# Side-chain preferences of a minibinder against a bacterial clan AA aspartic protease

The binder covers a stretch of a bacterial clan AA aspartic protease where largely hydrophobic strands and loops adjoin short helical segments bordered by acidic side chains. It is a 63-residue minibinder whose first helix lies across the hydrophobic surface, while its second faces the acidic border. Every structure and binding outcome described here is a computational prediction, not a measurement.

Target sequence: MGFTYATIQLLNTGDIEVARRGYIPKGEIRRMEVTALVDSGAIDLCINETIKQQLGLTVLETHSVKLADGTERLLEIAGPVDVRFLNRSTTVRAIVLPGDNEVLLGAIPLEGMDVIIDPLDQQLKLPPDRPYLARSVVK

Starting binder sequence: NMSKKEERERRRQKQIFLLEIIINIAESYLRKLKRQGASKKAIQRTLNIIRMKKFELEQAKAQ

Co-folded model of the target and the binder:
């Protein structure tokens, strides 16, 4: 069993909405293509400070976590962020991890995109039986 | 000039640090789910995630 990485797009959701309303060109939507570690155990999308700044994300709240050595660490939750993989997308909040931590793609965005890890090659893929059914019936 | 032993220990400590953060966040999320009356399925899924991450943490500490 190996690690699974995926190339995903992260987009500033606010910019998408402003662009949709015609206030900015679509090319000005702040976005990044990143290689993320697919880790359903992370729960959330996790990013680092550089990505938060480049995407221009807003801090929505903060969480205090207590480490094993008794120290407390204050983590920012930023967003909203659109996550895109192939024809799938979802809008989530991101936990901002300290330092140069790699992007983690957790359970919430994985479920929101309706994607799976193929156990044979350890790659993120669309479910074979519903490659076009991730979205609700919107016609 | 760091030895291979010192580099392995640094990576181990970074892994432990990250796992502790992830576990804390998952436990906070679990408490939120319980307060909001989330489904048994959502609660059980989150419990399984926490259990798996705690196992990874114990493995990292044992090295």
């Amino acid at each position: 069993m190996g690690f699974t990485y995926a190339t995903i797009q992260l987009l500033n959701t606010g910019d998408i909405e402003v662009a949709r309303r015609g206030y900015i060109p679509k090319g000005e939507i702040r976005r990044m293509e990143v290689t993320a570690l697919v880790d359903s155990g992370a729960i959330d999308l996790c990013i680092n400070e550089t990505i938060k700044q480049q995407l221009g994300l807003t801090v929505l709240e903060t969480h205090s976590v207590k480490l094993a050595d008794g120290t407390e660490r204050l983590l920012e939750i930023a967003g909203p962020v659109d996550v895109r993989f192939l024809n799938r997308s979802t809008t989530v909040r991101a936990i901002v991890l300290p330092g140069d931590n790699e992007v983690l793609l957790g359970a919430i965005p994985l479920e929101g995109m309706d994607v799976i890890i193929d156990p044979l090659d350890q790659q993120l893929k669309l479910p074979p039986d519903r490659p076009y059914l991730a979205r609700s019936v919107v016609k | 000039n760091m030895s291979k032993k010192e580099e392995r220990e640094r990576r181990r400590q970074k892994q432990i640090f990250l796992l502790e953060i992830i576990i804390n966040i998952a436990e906070s999320y679990l408490r939120k789910l319980k307060r909001q009356g989330a489904s048994k399925k959502a609660i059980q899924r989150t419990l399984n995630i926490i259990r798996m991450k705690k196992f990874e943490l114990e493995q990292a500490k044992a090295q």

Each round mutates the current lead, meaning the best design so far, and is compared with it. Mutations always refer to the binder.

## Round 1. Asn24Leu

Asn24Leu makes predicted binding weaker. In the starting design, Asn24 on the first helix rests against target Val65 and forms a hydrogen bond with the backbone of target Lys66. Leucine's side chain cannot make that bond, which may explain the loss, although the variant cannot be placed reliably enough to tell. The starting design remains the current lead.

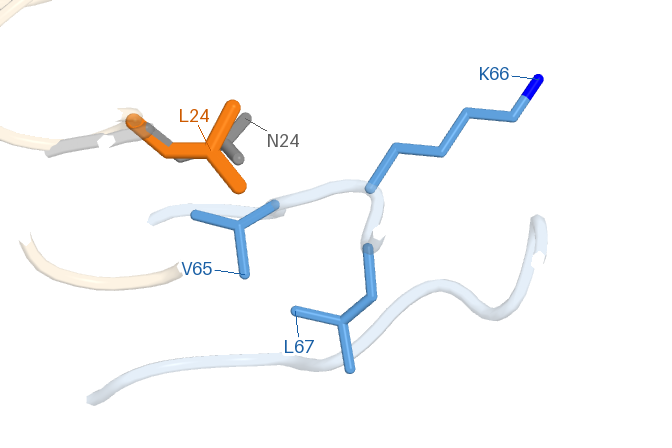
Asn24Leu beside target Val65, Lys66 and Leu67, with the old side chain in gray, the new one in orange and target residues in blue. Each close-up shows one of several predicted models, with close polar atoms joined by dashes; the text goes by what most predictions agree on, which may be fewer bonds.

## Round 2. Ile49Arg

For the Ile49Arg variant, binding to the target probably improves. Isoleucine at this second-helix position touches target Gly41 and Ile43. Arginine instead lies along target Ser40, Gly41 and Ala107 and forms a salt bridge with Glu111. Its long, positively charged side chain plausibly suits this acidic border, and the mutation is carried forward.

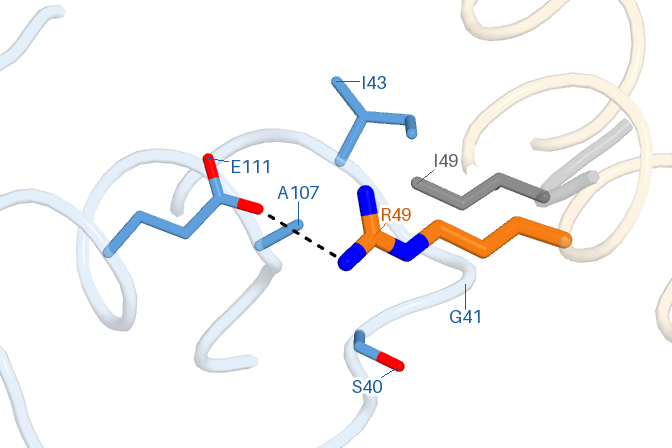
Ile49Arg with target Ser40, Gly41, Ile43, Ala107 and Glu111.

## Round 3. Asn24Ser and Ala26Met

With Asn24Ser and Ala26Met introduced, the predicted affinity falls sharply. Serine stays against target Val65 but hydrogen-bonds to His63 instead of the Lys66 backbone. Methionine meets target Ile43, as alanine does, with much more bulk. Either the altered bond or crowding could be responsible, and neither mutation is kept.

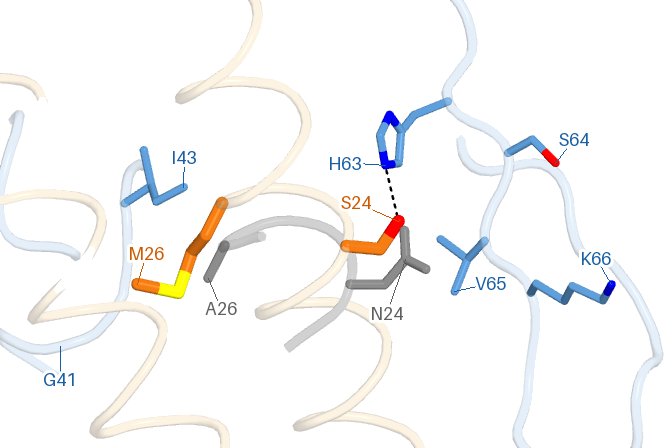
Asn24Ser and Ala26Met with target Ile43, His63, Val65 and Lys66.

## Round 4. Ile25Val

Ile25Val weakens modelled binding and is set aside. Ile25, on the first helix, contacts Ile95 in a target strand, and valine keeps that partner while also touching target His63. The contacts alone do not explain the decline, though the smaller side chain may fill this hydrophobic site less completely.

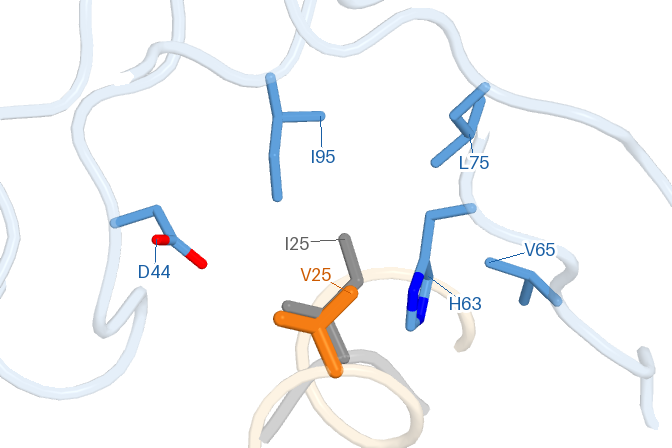
Ile25Val among target His63, Val65, Leu75 and Ile95.

## Round 5. Lys14Tyr

For the Lys14Tyr variant, binding probably persists essentially unchanged. Lysine forms a salt bridge with Asp100 in a target loop, whereas tyrosine leans on Pro98 and Gly99 of that loop and hydrogen-bonds to the Pro98 backbone. One kind of interaction appears to compensate for the other. The current lead retains Lys14.

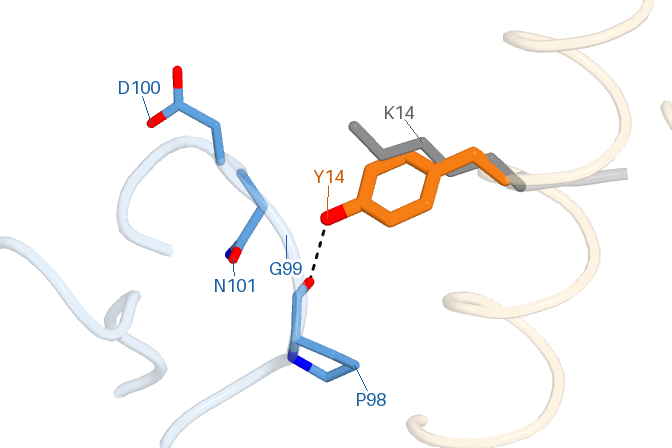
Lys14Tyr beside target Pro98, Gly99, Asp100 and Asn101.

## Round 6. Ala26Val

With Ala26Val introduced, the computed affinity falls. Both side chains touch target Ile43, and the variant adds contacts from binder Ile21 to target Pro98 and from binder Ile25 to target Leu75. These gains may be outweighed because β-branched valine is bulkier than alanine and less favorable in a helix. Ala26 stays.

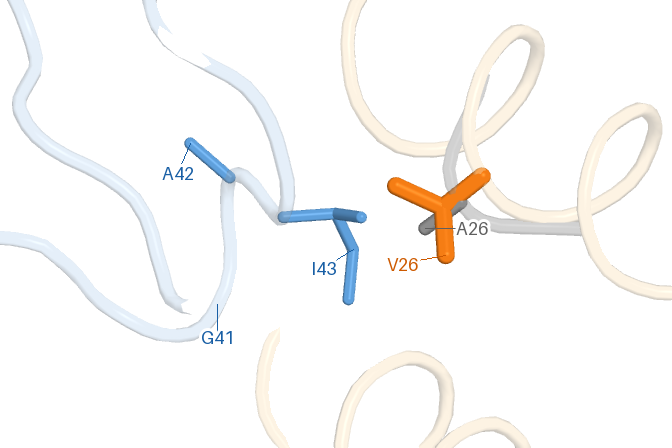
Ala26Val next to target Gly41, Ala42 and Ile43.

## Round 7. Tyr29Trp

Tyr29Trp is predicted to make binding weaker. Tyr29, on the first helix, lies against target Ile43 and Ile108, and tryptophan has the same partners, so the contacts offer no clear cause. The larger indole ring may fit this hydrophobic patch less comfortably. Tyrosine is retained.

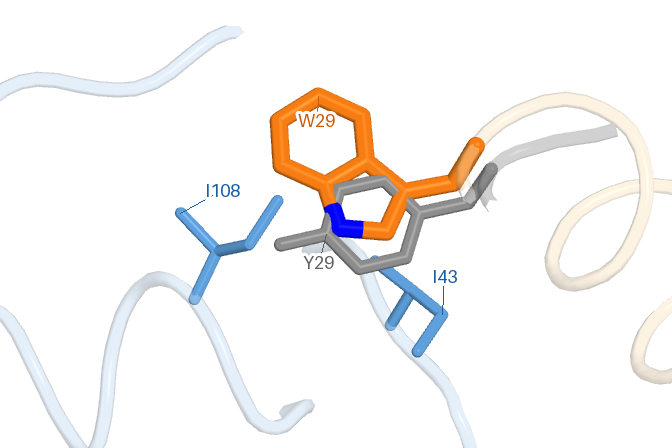
Tyr29Trp against target Ile43 and Ile108.

## Round 8. Phe17Leu

For the Phe17Leu variant, binding probably improves. Phenylalanine spans target Leu67 and Pro98, while leucine keeps to Leu67, and binder Ile21, one helical turn away, takes over the Pro98 contact. Removing the rigid ring may let the first helix settle more favorably. This variant becomes the current lead.

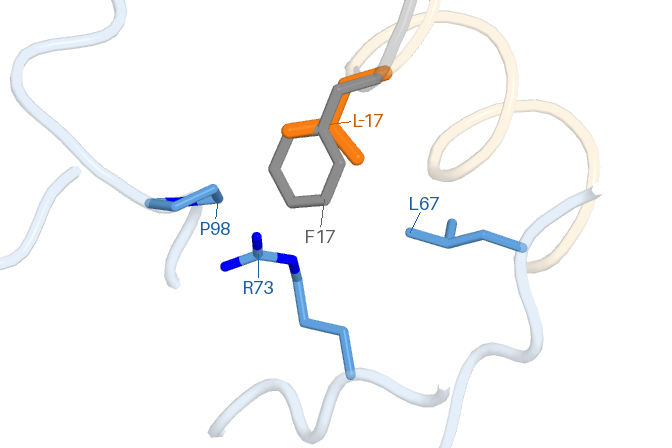
Phe17Leu with target Leu67, Arg73 and Pro98.

## Round 9. Leu18His

With Leu18His in place, the expected affinity drops. In the current lead, Leu18 only grazes target Asn101. Histidine engages target Leu97, Pro98 and Asn101 and hydrogen-bonds to the Pro98 backbone, while binder Ile21 and Ile22 reach target Leu97 and Ala42, respectively. The added contacts do not account for the result; partly burying a polar ring may cost more than they return. Leu18 is kept.

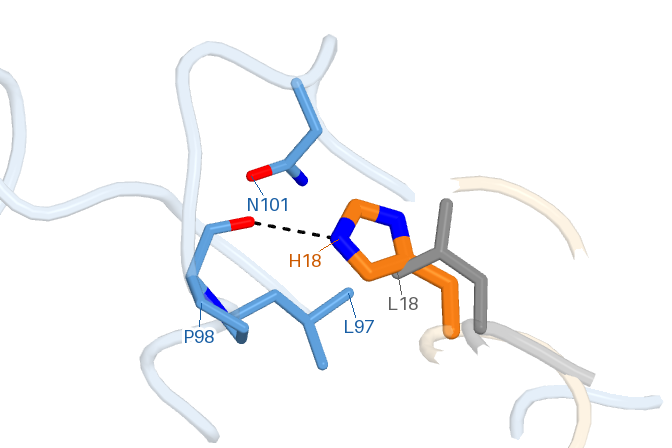
Leu18His beside target Leu97, Pro98 and Asn101.

## Round 10. Asn24Gln, Ser28Leu and Lys53Ser

Together, Asn24Gln, Ser28Leu and Lys53Ser make predicted binding far weaker. In the current lead, Asn24 hydrogen-bonds to target His63 and touches Val65, Ser28 skims that same histidine, and second-helix Lys53 forms a salt bridge with target Asp39 while lying against Gly41. The variant has no dependable binding geometry. Serine cannot replace the lysine's charge, but the individual effects are not separable, and all three mutations are dropped.

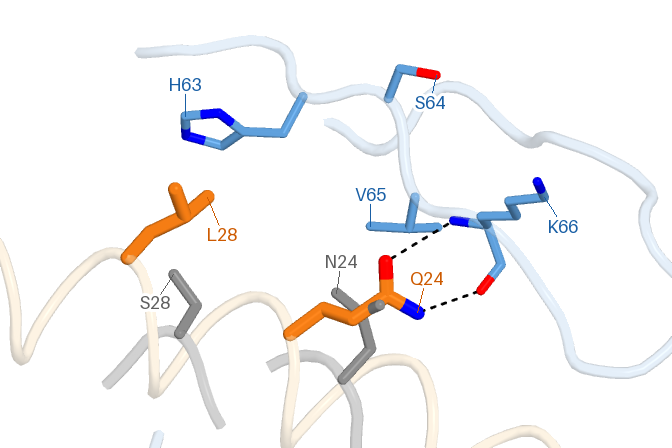
Asn24Gln and Ser28Leu near target His63, Ser64, Val65 and Lys66.

## Round 11. Ser28Asn and Lys53Tyr

For the variant with Ser28Asn and Lys53Tyr, binding probably deteriorates severely. Its position on the target is uncertain, so new contacts cannot be assigned. Since Ser28 hardly engages target His63, losing the charge opposite target Asp39 seems the likelier cause, although this round does not isolate it. The current lead stands.

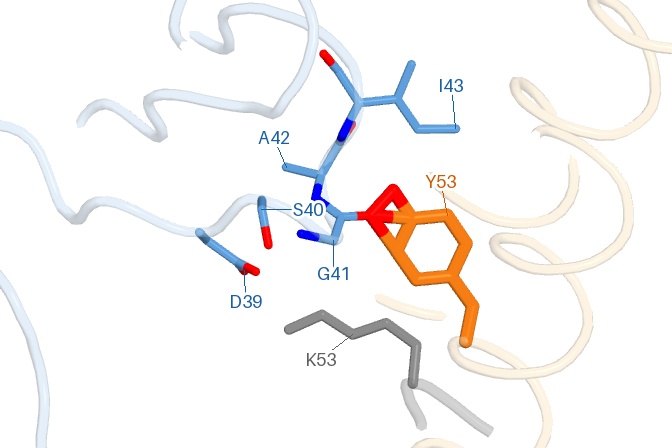
Lys53Tyr near target Asp39, Ser40 and Gly41.

## Round 12. Ile21Arg, Ser28Thr and Tyr29Gln

With Ile21Arg, Ser28Thr and Tyr29Gln introduced, the modelled affinity falls steeply. In the current lead, Ile21 meets target Leu75 and Pro98, Ser28 brushes target His63, and Tyr29 covers target Ile43 and Ile108. No trustworthy arrangement emerges for the variant, which is discarded. Charged or polar groups facing these hydrophobic patches are a plausible cause, but no single mutation can be blamed.

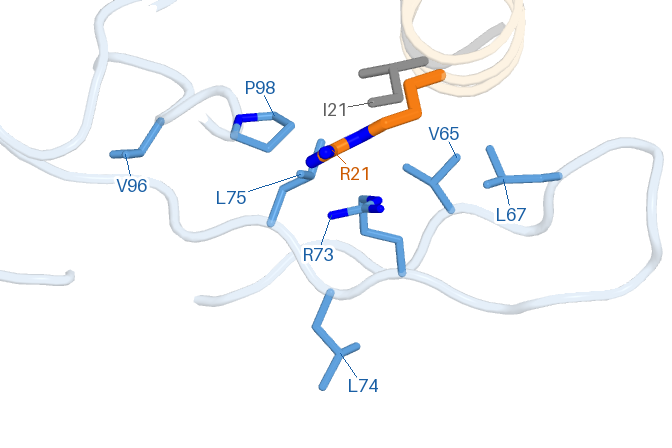
Ile21Arg, with the variant superimposed on the earlier design's pose, among target Val65, Leu67, Arg73, Leu75 and Pro98.

## Round 13. Tyr29Trp

Tyr29Trp, now in a design carrying Leu17, makes computed binding much weaker. Both rings again rest on target Ile43 and Ile108, leaving the larger penalty unexplained. The same direction of change in two backgrounds supports a preference for tyrosine, which remains in place.

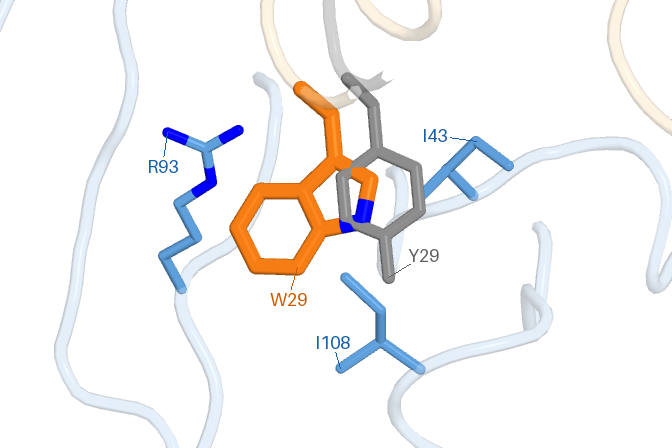
Tyr29Trp with target Ile43, Arg93 and Ile108.

## Round 14. Leu17Asn and Ile22Gln

For the variant with Leu17Asn and Ile22Gln, binding probably stays about the same. Asparagine exchanges leucine's contact with target Leu67 for a light touch on Leu67 and Arg73. Binder position 22 remains marginal, with isoleucine near target Gly41, Ala42 and Leu104 and glutamine near Asp39 and Leu104. Binder Ile21 loses target Pro98, while binder Arg49 regains target Ala107, perhaps in compensation. Neither mutation is adopted.

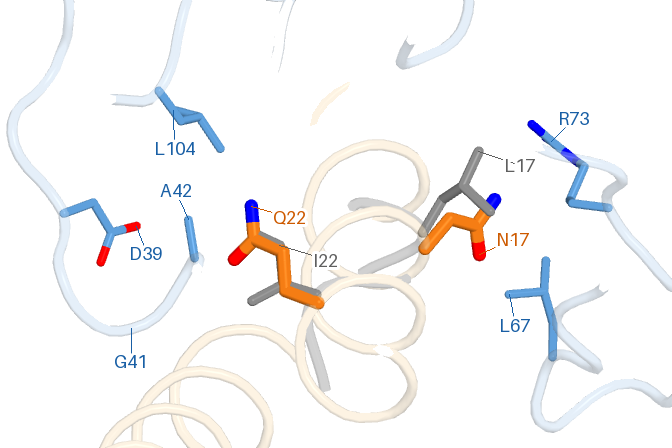
Leu17Asn and Ile22Gln with target Asp39, Leu67, Arg73 and Leu104.

## Round 15. Arg45Ala

With Arg45Ala introduced, the predicted affinity holds steady. Arg45, on the second helix, forms a salt bridge with target Glu111, whereas alanine makes no lasting contact. Binder Arg49 pairs with the same glutamate and here picks up target Ala107, which may make Arg45 dispensable. The current lead is unchanged.

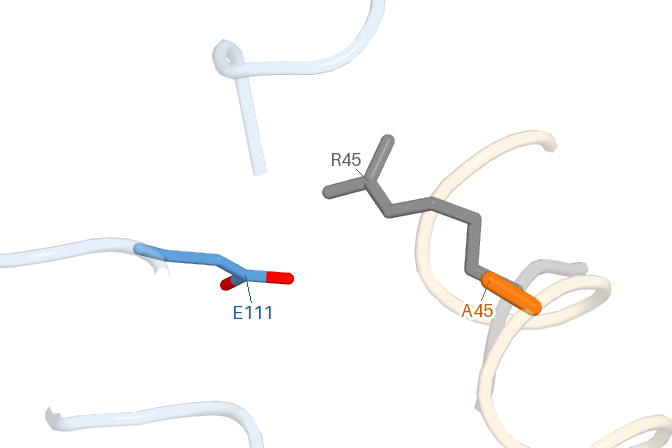
Arg45Ala opposite target Glu111.

## Round 16. Ile22Leu, Ile25Leu and Arg49Pro

Ile22Leu, Ile25Leu and Arg49Pro jointly make predicted binding stronger. Leu22 settles against target Ala42 and Leu104, which isoleucine scarcely reaches, and Leu25 adds target His63 to the existing Ile95 contact. Pro49 keeps target Gly41 but gives up Ser40 and the Glu111 salt bridge. Leucine branches farther from the backbone than isoleucine and favors helices, so better first-helix packing may outweigh that loss, though no mutation is tested alone. All three are carried forward.

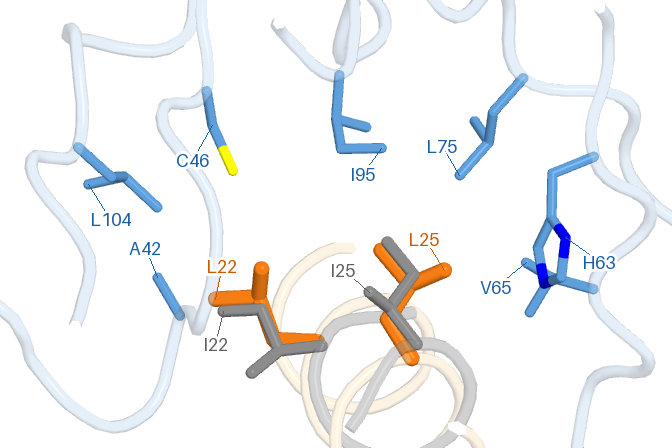
Ile22Leu and Ile25Leu among target Ala42, His63, Ile95 and Leu104.

## Round 17. Pro49Arg and Arg51Ala

For the variant with Pro49Arg and Arg51Ala, binding probably improves. Where proline touches only target Gly41, arginine recovers Ser40, Ala107 and the Glu111 salt bridge, and it should also suit the helix better. Binder position 51 has no persistent target contact in either form, but an indirect contribution cannot be excluded. The gain comes even though binder Leu17 and Ile21 lose target Arg73 and Leu75, respectively, and binder Lys32 approaches the similarly charged target Arg93. Both mutations enter the current lead.

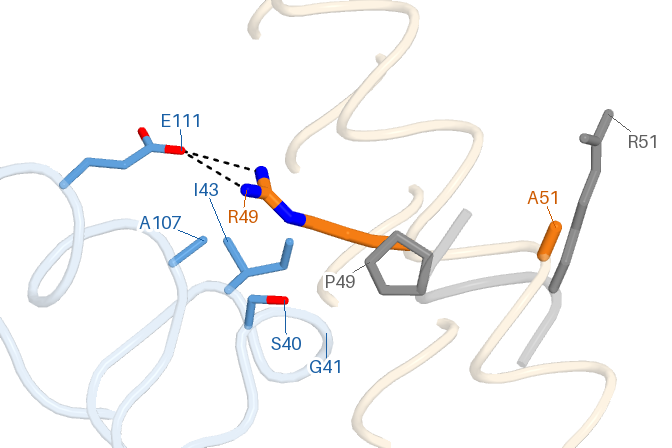
Pro49Arg and Arg51Ala with target Ser40, Gly41, Ala107 and Glu111.

## Round 18. Ser28His and Arg49Leu

With Ser28His and Arg49Leu introduced, the computed affinity is roughly level. Histidine makes fuller contact with target His63 than serine does. Leucine preserves the contacts with target Ser40 and Gly41 but not Ala107, and target Glu111 loses its salt bridges to binder positions 45 and 49. The gain and losses may cancel, or these exposed bridges may contribute only modestly. Neither mutation is retained.

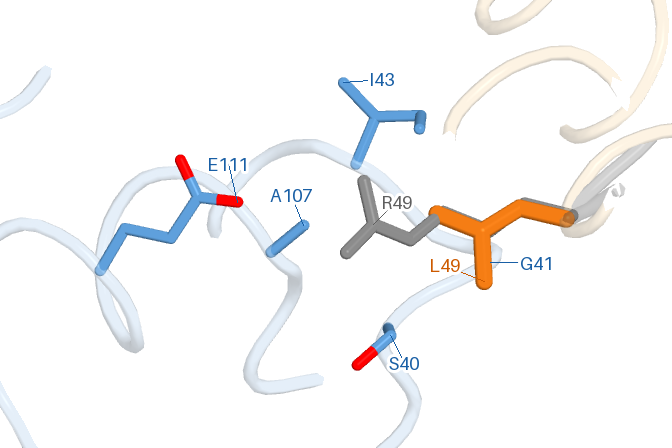
Arg49Leu beside target Ser40, Gly41, Ala107 and Glu111.

## Round 19. Lys53Arg

Lys53Arg makes modelled binding far weaker. Arginine keeps both the salt bridge with target Asp39 and the contact with Gly41, yet binder Leu22, Ala26 and Arg45 lose their interactions with target Ala42, Ile43 and Glu111, respectively. The larger guanidinium group may push the binder out of position, suggesting that charge alone is insufficient here. Lys53 stays.

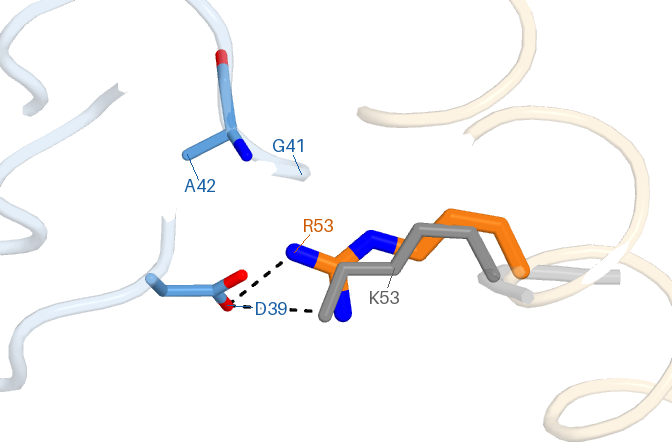
Lys53Arg next to target Asp39, Gly41 and Ala42.

## The final design and the target's preferences

The best design overall comes from round 17. It differs from the start by Phe17Leu, Ile22Leu, Ile25Leu, Ile49Arg and Arg51Ala, and it is predicted to bind far better, with a confidently modelled interface.

Final binder sequence: NMSKKEERERRRQKQILLLEILINLAESYLRKLKRQGASKKAIQRTLNRIAMKKFELEQAKAQ

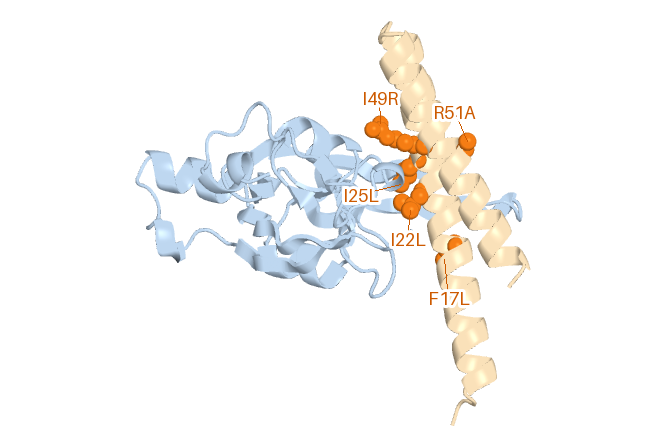
The whole final complex, with the target in pale blue, the binder in pale orange and side chains that differ from the start as orange spheres.

Along the binder's first helix, the predictions favor a hydrophobic face built mainly from medium-sized aliphatic side chains. Leu17, Leu18 and Ile21 meet target Leu67, Leu97 and Pro98, respectively. Leu22 covers target Ala42 and Leu104, and Leu25 sits among target His63, Val65, Leu75 and Ile95, although these two leucines are supported only as part of a combined change. Beside target Ile43, the preferred binder residues are a small alanine at 26 and tyrosine at 29, while polar Asn24 is favored against target Val65.

On the second helix, the predictions favor positive side chains facing the acidic border, specifically lysine at 53 opposite target Asp39 and, less strictly, arginine at 49 opposite target Glu111. Binder positions 14 and 45 tolerate the replacements tried. The changes to avoid, as far as the models indicate, are added bulk at binder positions 26 and 29, a shortened side chain at 25, histidine at 18, and replacement of Asn24 or Lys53, even when the lysine's charge is preserved.